The binder covers the face of a β-sheet on the gammaproteobacterial protein ApaG, along with a neighbouring loop that carries both hydrophobic side chains and lysines. Every complex here is a computed model, and every outcome is a prediction rather than a measurement.

Target sequence: MNQVNKVDITVETQYLKNQIPGKDKYAFAYKISIHNNGQQSVQLLNRYWLITDGNGEKTEVQGAGVIGEQPHIQIGDSFQYTSGAVLDTPVGTMQGYYEMQREDGERFQAEINVFSLAVPNAVN

Starting binder, a helical miniprotein of 73 residues: NLISEEEFLDRLEKLIEATREAAKNGDPEKMRRIIKEARELLEEVKDTGDIELILLALVWINWMVDALEAAER

Structure prediction before any mutation:
Amino acid sequence: MNQVNKVDITVETQYLKNQIPGKDKYAFAYKISIHNNGQQSVQLLNRYWLITDGNGEKTEVQGAGVIGEQPHIQIGDSFQYTSGAVLDTPVGTMQGYYEMQREDGERFQAEINVFSLAVPNAVN
Amino acid sequence: NLISEEEFLDRLEKLIEATREAAKNGDPEKMRRIIKEARELLEEVKDTGDIELILLALVWINWMVDALEAAER
């Protein structure tokens, strides 16, 4: 039995080793695929991220849409986008949710399970 | 014709520093202008086909957008 609000989120990450010279920052790209397995089309309205760095410092990010868009995702379709985070440490985590709106106007949160950002070989 | 990696990194670094200064000064209008310049730089680096540089621009633009949103709160 399919859930009414079934949204499947997958994340792929990549460390970007071409850093800006003289900065002690670690840039990571993340590619997100959002697949609508629900029973209505949905629109992504807002994002929320909790970012935790390797020192345990937390940063909250929230705002409208993703990459300047509030995409409509039809039943059975996916929306993919690439964005990123800059950390002060070579490892950290991200987690959060998207606030979605169904075509009938009801809103729900599509949870993004925690995932890691890590410079290769920084987590031994 | 095509922007060099050295020119791209130099211009990106200047935009990052300008974002820090504008955020410190509480100047979201200037932050928006910097984001617009960063997006134009993204379009230039897209022409090179260098995927890692394109991703680097996207990541730093997202950082600038997050900084603007925090400043407007």

The binder's third helix lies across the sheet, while its first helix meets the loop around target Ile20 and Lys23. Each design edits the running best, initially the starting binder, and is compared with it.

## Design 1

What happens if Glu5, which grazes target Asn18, goes to Asp, and Leu56, which rests on target Leu16, goes to Pro? Predicted affinity falls sharply. No reliable binding arrangement emerges, plausibly because proline disrupts the third helix where it meets the target.

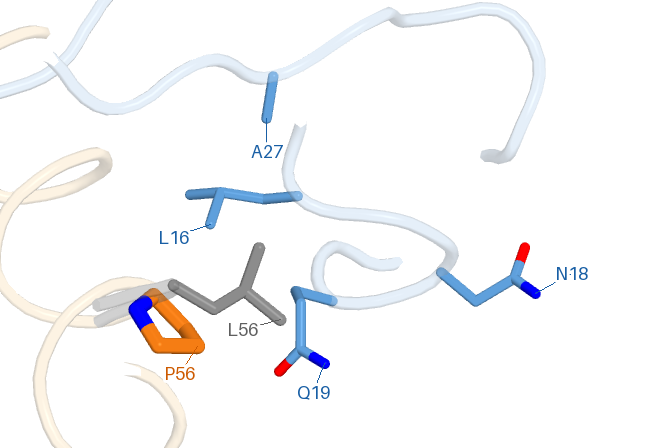
Leu56 to Pro near target Leu16 and Asn18, with the old side chain gray, the new one orange and target residues blue. Throughout, dashed lines are the polar contacts of just the one model drawn; a bond that most other predictions lack is treated as absent in the text.

## Design 2

In the first helix, Glu13 lies against target Ile20 and Glu17 forms a salt bridge with target Lys23. How do Glu13 to Ser and Glu17 to Asp fare? Predicted affinity rises greatly, making this the running best. Ser13 hydrogen-bonds to Lys23 while Asp17 keeps the bridge, so the shorter pair may seat the lysine better. Binder Ile16 also meets that lysine, and binder Glu5 bonds to target Asn18.

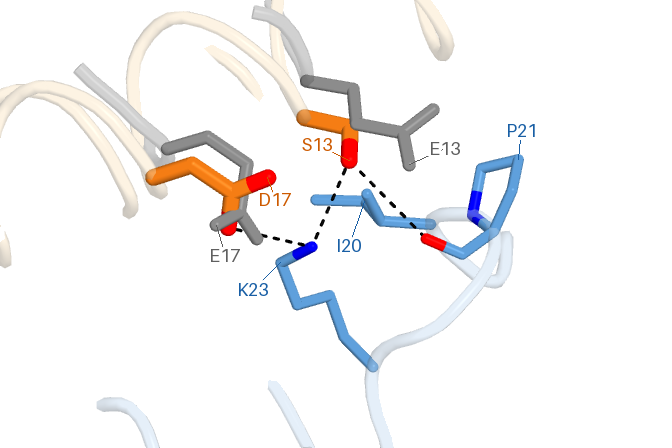
Glu13 to Ser and Glu17 to Asp beside target Ile20, Pro21 and Lys23.

## Design 3

What of Leu55 to Met, against target Leu16, with Glu69 to Ser, at a salt bridge to target Arg47? A large fall in predicted affinity follows. Met55 still touches Leu16, but Ser69 holds nothing, and binder Asp66 loses target Arg47 and Val61. Releasing this end of the helix is the likely cost.

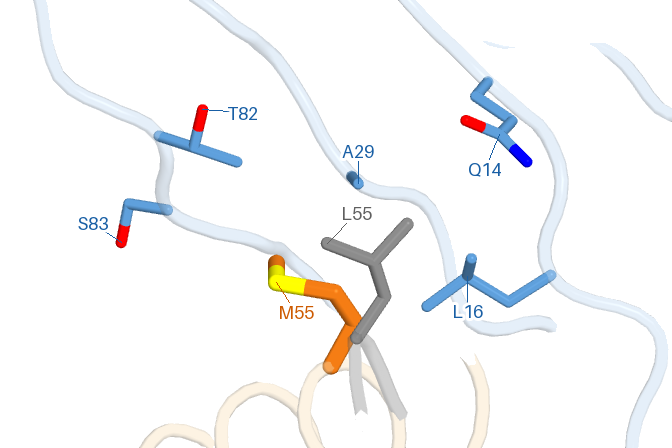
Leu55 to Met near target Leu16 and Ala29.

## Design 4

Asp17 pairs with target Lys23, and the terminal Arg73 hydrogen-bonds to the backbone of target Gln62. Where do Asp17 to Tyr and Arg73 to Asn lead? Predicted affinity falls steeply. Neither replacement makes a lasting contact, and both salt bridges to target Arg47 vanish, suggesting that lost charge pairing outweighs some new packing nearby.

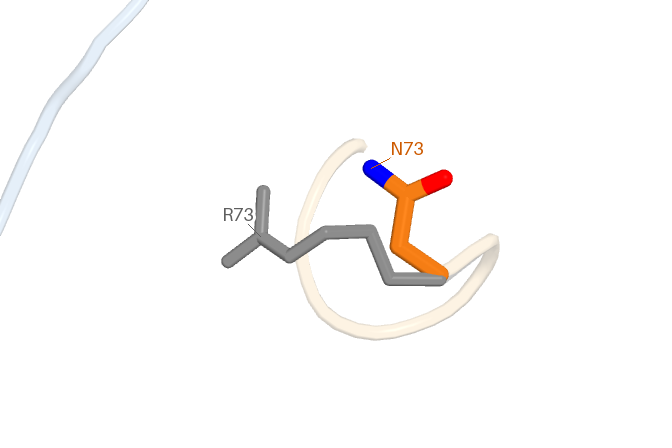
Arg73 to Asn, with the old binder laid onto the new pose and no target residue close enough to draw.

## Design 5

Suppose Leu56, on target Leu16, goes to Arg, and Glu69, paired with target Arg47, goes to Asn: what then? Predicted affinity falls a long way. The binder cannot be placed with confidence, so we can only suspect that a charge in a hydrophobic contact and a missing acid both hurt.

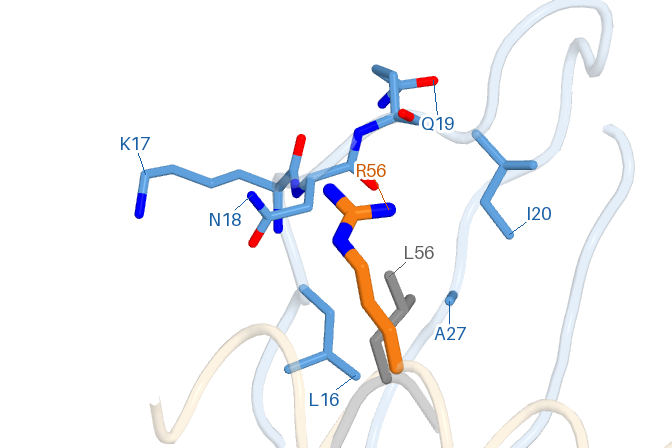
Leu56 to Arg, overlaid on the earlier pose, near target Leu16 and Lys17.

## Design 6

At those same contacts, how do Leu56 to His and Glu69 to Leu compare with the running best? Predicted affinity falls. His56 still lies on target Leu16, but Leu69 only brushes target Arg47 and Gln62, and binder Leu53 leaves target Asn18. The missing salt bridge probably contributes.

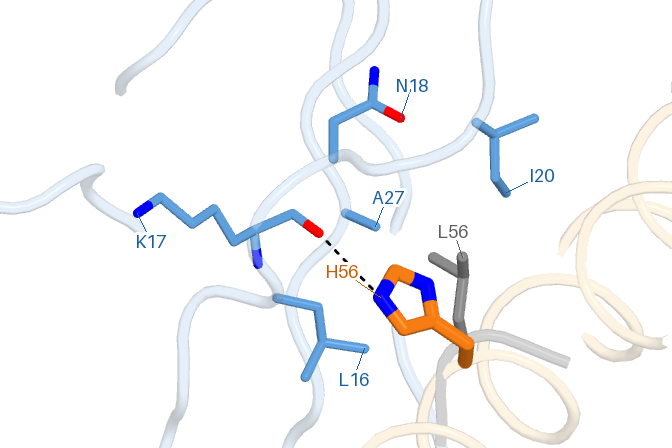
Leu56 to His near target Leu16 and Asn18.

## Design 7

Leu12 sits against target Ile20, and Glu69 faces target Arg47. What comes of Leu12 to Phe with Glu69 to Arg? The fall in predicted affinity is large, and the model finds no dependable pose. Two arginines may repel, or the ring may crowd the loop; this design cannot separate the possibilities.

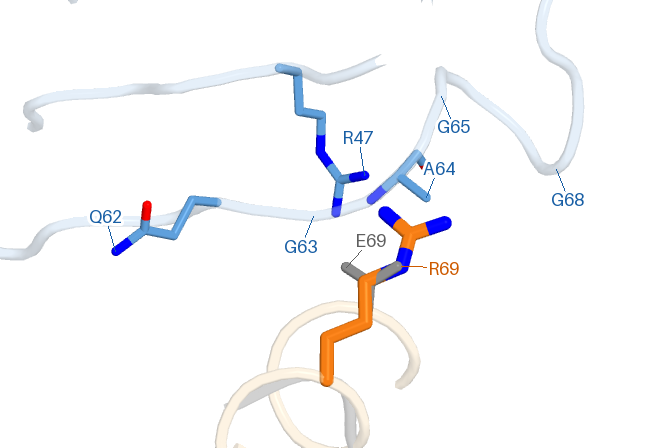
Glu69 to Arg, overlaid on the earlier pose, near target Arg47 and Gln62.

## Design 8

Arg20 lies near the like charge of target Lys23. What if Arg20 to Lys accompanies Glu69 to Pro, at the bridge to target Arg47? Predicted affinity falls heavily. Lys20 only skims Lys23, Pro69 has no stable partner, and binder Asp66 loses target Arg47 and Val61. Proline likely distorts the helix end as well as removing the charge.

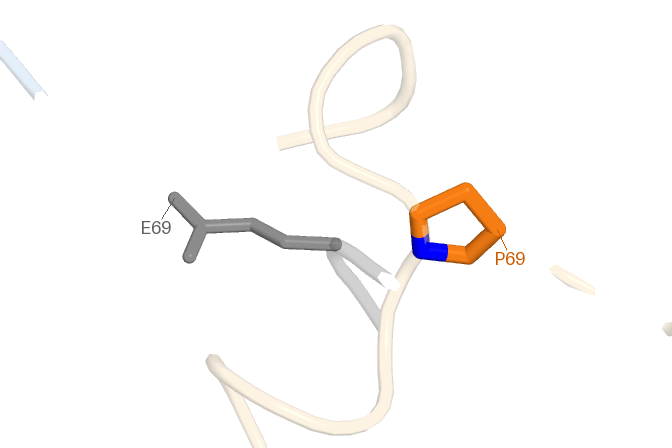
Glu69 to Pro, with the old binder laid onto the new pose and no target residue within drawing range.

## Design 9

Glu52 forms a salt bridge with target Lys17, and Leu56 covers target Leu16. Which way do Glu52 to Asp and Leu56 to His move things? Predicted affinity falls. Asp52 merely grazes target Asn18, perhaps too short for the bridge. His56 keeps Leu16 and bonds to the backbone of Asn18, but binder Leu53 loses that asparagine.

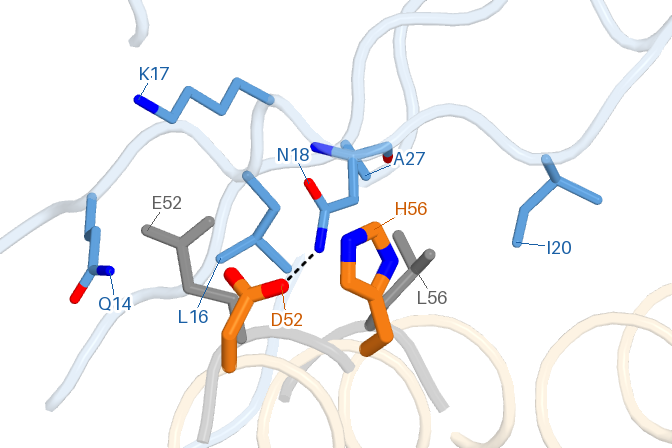
Leu56 to His and Glu52 to Asp near target Leu16, Lys17 and Asn18.

## Design 10

Glu5 hydrogen-bonds to target Asn18, while Val59 nestles among target Leu16, Ala29, Gly84 and Ala85. What do Glu5 to Ser and Val59 to Ser bring? Predicted affinity falls sharply. Ser5 disengages, Ser59 just reaches target Ala27, and the binder shifts, losing both bridges to target Arg47. A small polar group probably fills this hydrophobic patch poorly.

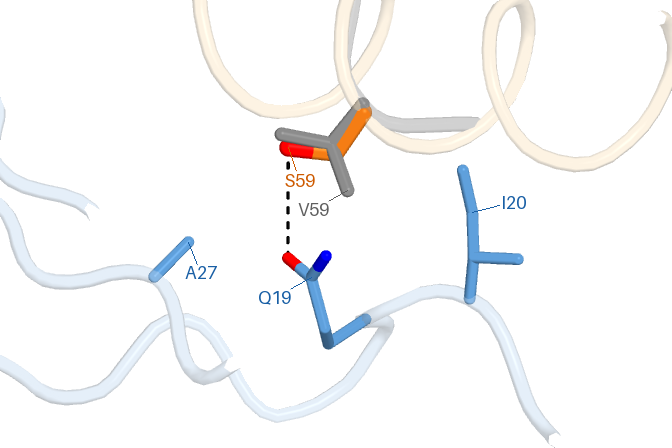
Val59 to Ser near target Ile20 and Ala27, with the old binder laid onto the new pose.

## Design 11

How about Arg20 to Lys, near target Lys23, together with Asn62 to Ala, at a hydrogen bond to target Ser83? Predicted affinity rises, and both edits join the running best. Lys20 scarcely meets Lys23, and Ala62 lightly touches target Ser83 and Gly84. Eased repulsion or a small, helix-favoring side chain could explain it, but neither edit is tested alone.

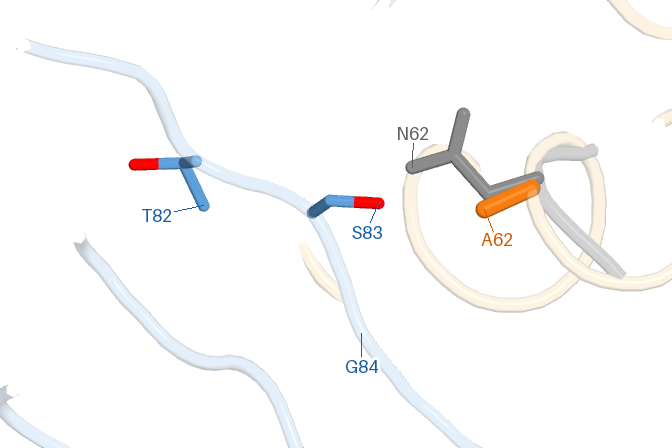
Asn62 to Ala opposite target Thr82, Ser83 and Gly84.

## Design 12

Ala62 skims target Ser83 and Gly84, and Arg73 holds target Gln62. What follows from Ala62 to Val and Arg73 to Gln? Predicted affinity falls. Valine adds no contact and Gln73 lets go of the target, so the lost backbone hydrogen bond may be part of the cost.

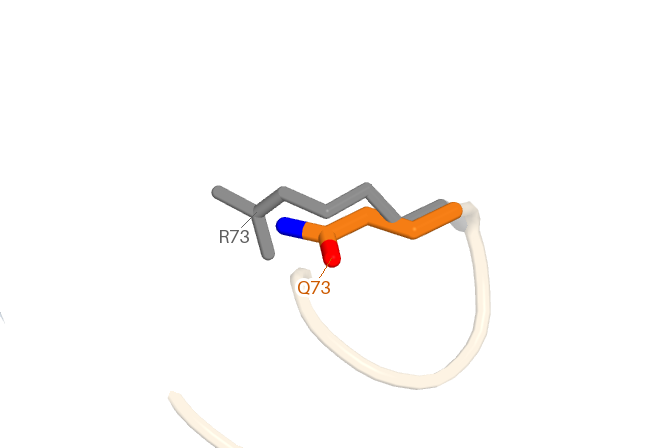
Arg73 to Gln, with the old binder laid onto the new pose and no target residue near enough to show.

## Design 13

Trp60 spans target Ile20, Lys25 and Val86. How does Trp60 to Tyr fare with Ala62 to Asp, beside target Ser83? There is a steep fall in predicted affinity. Tyr60 loses Lys25, which now lies near the like charge of binder Lys20. Asp62 hydrogen-bonds to Ser83, but that may not repay partly burying an acid.

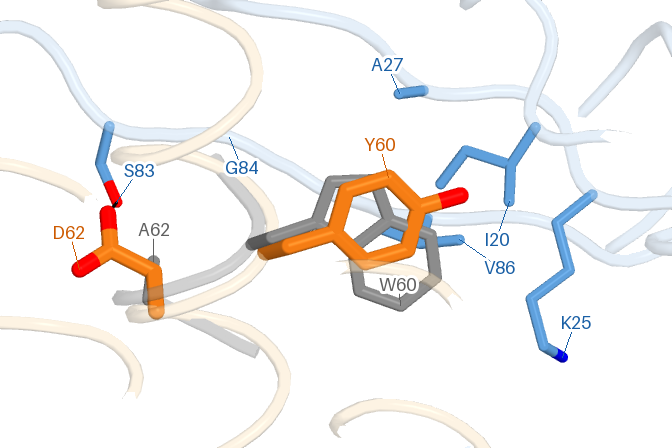
Trp60 to Tyr and Ala62 to Asp near target Ile20, Lys25, Ser83 and Val86.

## Design 14

Ser13 bonds to target Lys23, and Leu53 leans on target Asn18. What should we expect from Ser13 to Thr and Leu53 to Glu? Predicted affinity falls greatly. Neither new residue keeps a steady contact, and binder Glu5 loses its bond to Asn18, which suggests a looser grip on the loop.

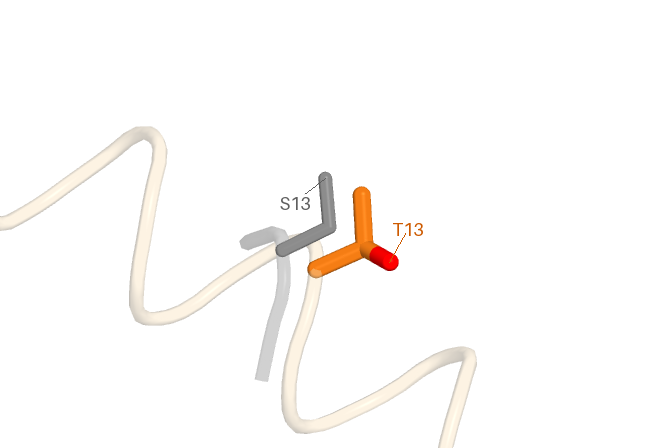
Ser13 to Thr, with the old binder laid onto the new pose and no target residue close enough to appear.

## Design 15

Asp17 pairs with target Lys23, while Glu52 now only brushes the area around target Lys17. What about Asp17 to Gln and Glu52 to Tyr? Predicted affinity falls far. Tyr52 lies against target Leu16 and Lys17 and bonds to the latter's backbone, but Gln17 disengages, and binder Glu5, Leu12 and Leu53 lose loop contacts. Those losses apparently outweigh the gain.

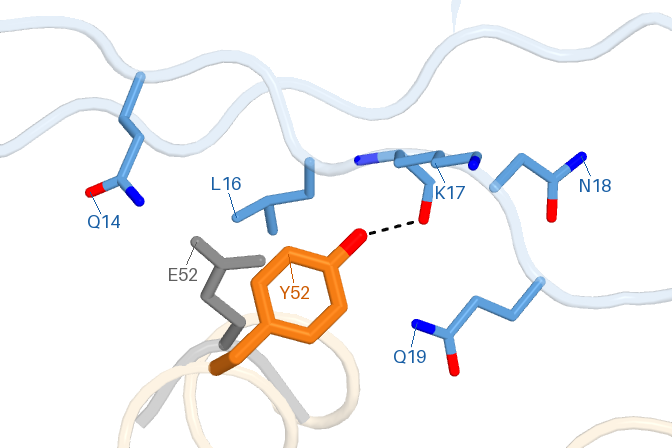
Glu52 to Tyr near target Leu16, Lys17 and Asn18.

## Design 16

Leu58 has no regular target partner, while Asp66 bridges to target Arg47 and touches target Val61. What do Leu58 to Ile and Asp66 to Asn do? Predicted affinity rises, giving a new running best. Ile58 settles on target Thr82 and Ser83, Asn66 hydrogen-bonds to Arg47 and keeps Val61, and binder Val59 gains target Ala27. Broader coverage of the sheet, with Arg47 still held, may explain the rise.

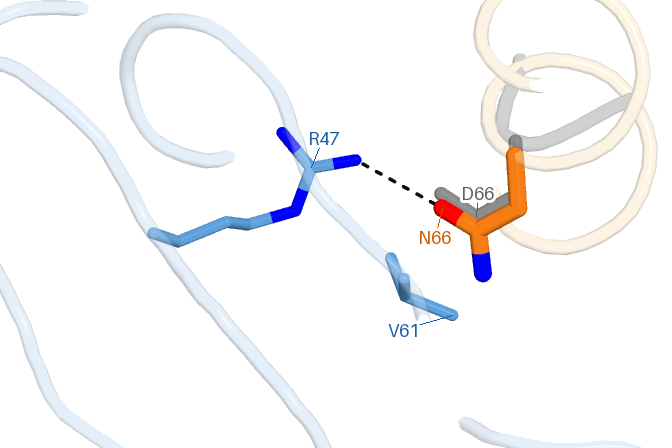
Asp66 to Asn beside target Arg47 and Val61.

## Design 17

Ser13 bonds to target Lys23, and Glu52 grazes target Leu16, Lys17 and Asn18. Where do Ser13 to His and Glu52 to Tyr take us? Predicted affinity falls. His13 trades Lys23 for target Ile20 and Pro21, while Tyr52 meets target Leu16, Gln19 and the backbone of Lys17. Binder Ile16, Leu53 and Val59 each lose some packing, so the larger rings may unsettle the fit.

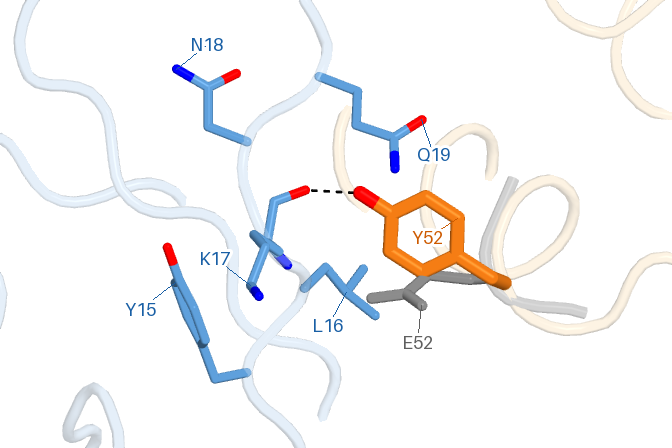
Glu52 to Tyr near target Leu16, Lys17 and Gln19.

## What the target wants

Design 16 is the best overall, with predicted affinity far above the start. It carries Glu13 to Ser, Glu17 to Asp, Arg20 to Lys, Leu58 to Ile, Asn62 to Ala and Asp66 to Asn.

Its sequence: NLISEEEFLDRLSKLIDATKEAAKNGDPEKMRRIIKEARELLEEVKDTGDIELILLAIVWIAWMVNALEAAER

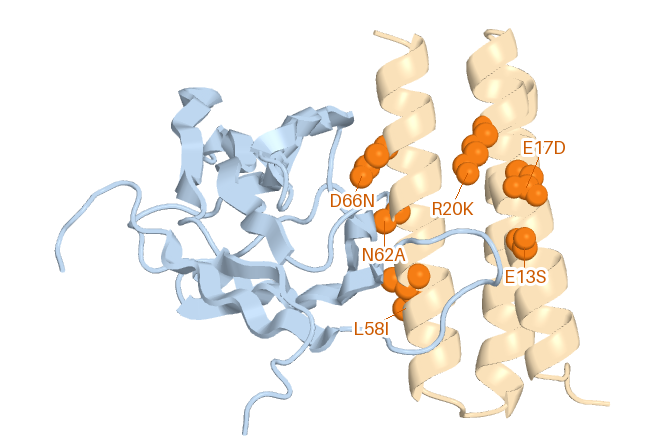
The whole final complex, with the target pale blue, the binder pale orange and side chains that differ from the start as orange spheres.

Because the edits come in pairs, single-position preferences are inferences. The predictions favor a hydrophobic face on the binder's third helix: Leu55, Leu56 and Val59 around target Leu16, Ile58 on target Thr82 and Ser83, and Trp60 and Trp63 over target Val86. They also favor keeping Leu53 against target Asn18, with a small alanine at binder position 62.

At the edges, they favor polar partners for the target's positive charges: binder Ser13 and Asp17 for Lys23, and binder Asn66 and Glu69 for Arg47. Position 66 can be neutral, whereas predicted affinity falls in every design that replaces Glu69 or removes the acid at 17. The predictions argue against proline in the third helix, polar or charged replacements in its hydrophobic face, and new contacts gained at the expense of these anchors.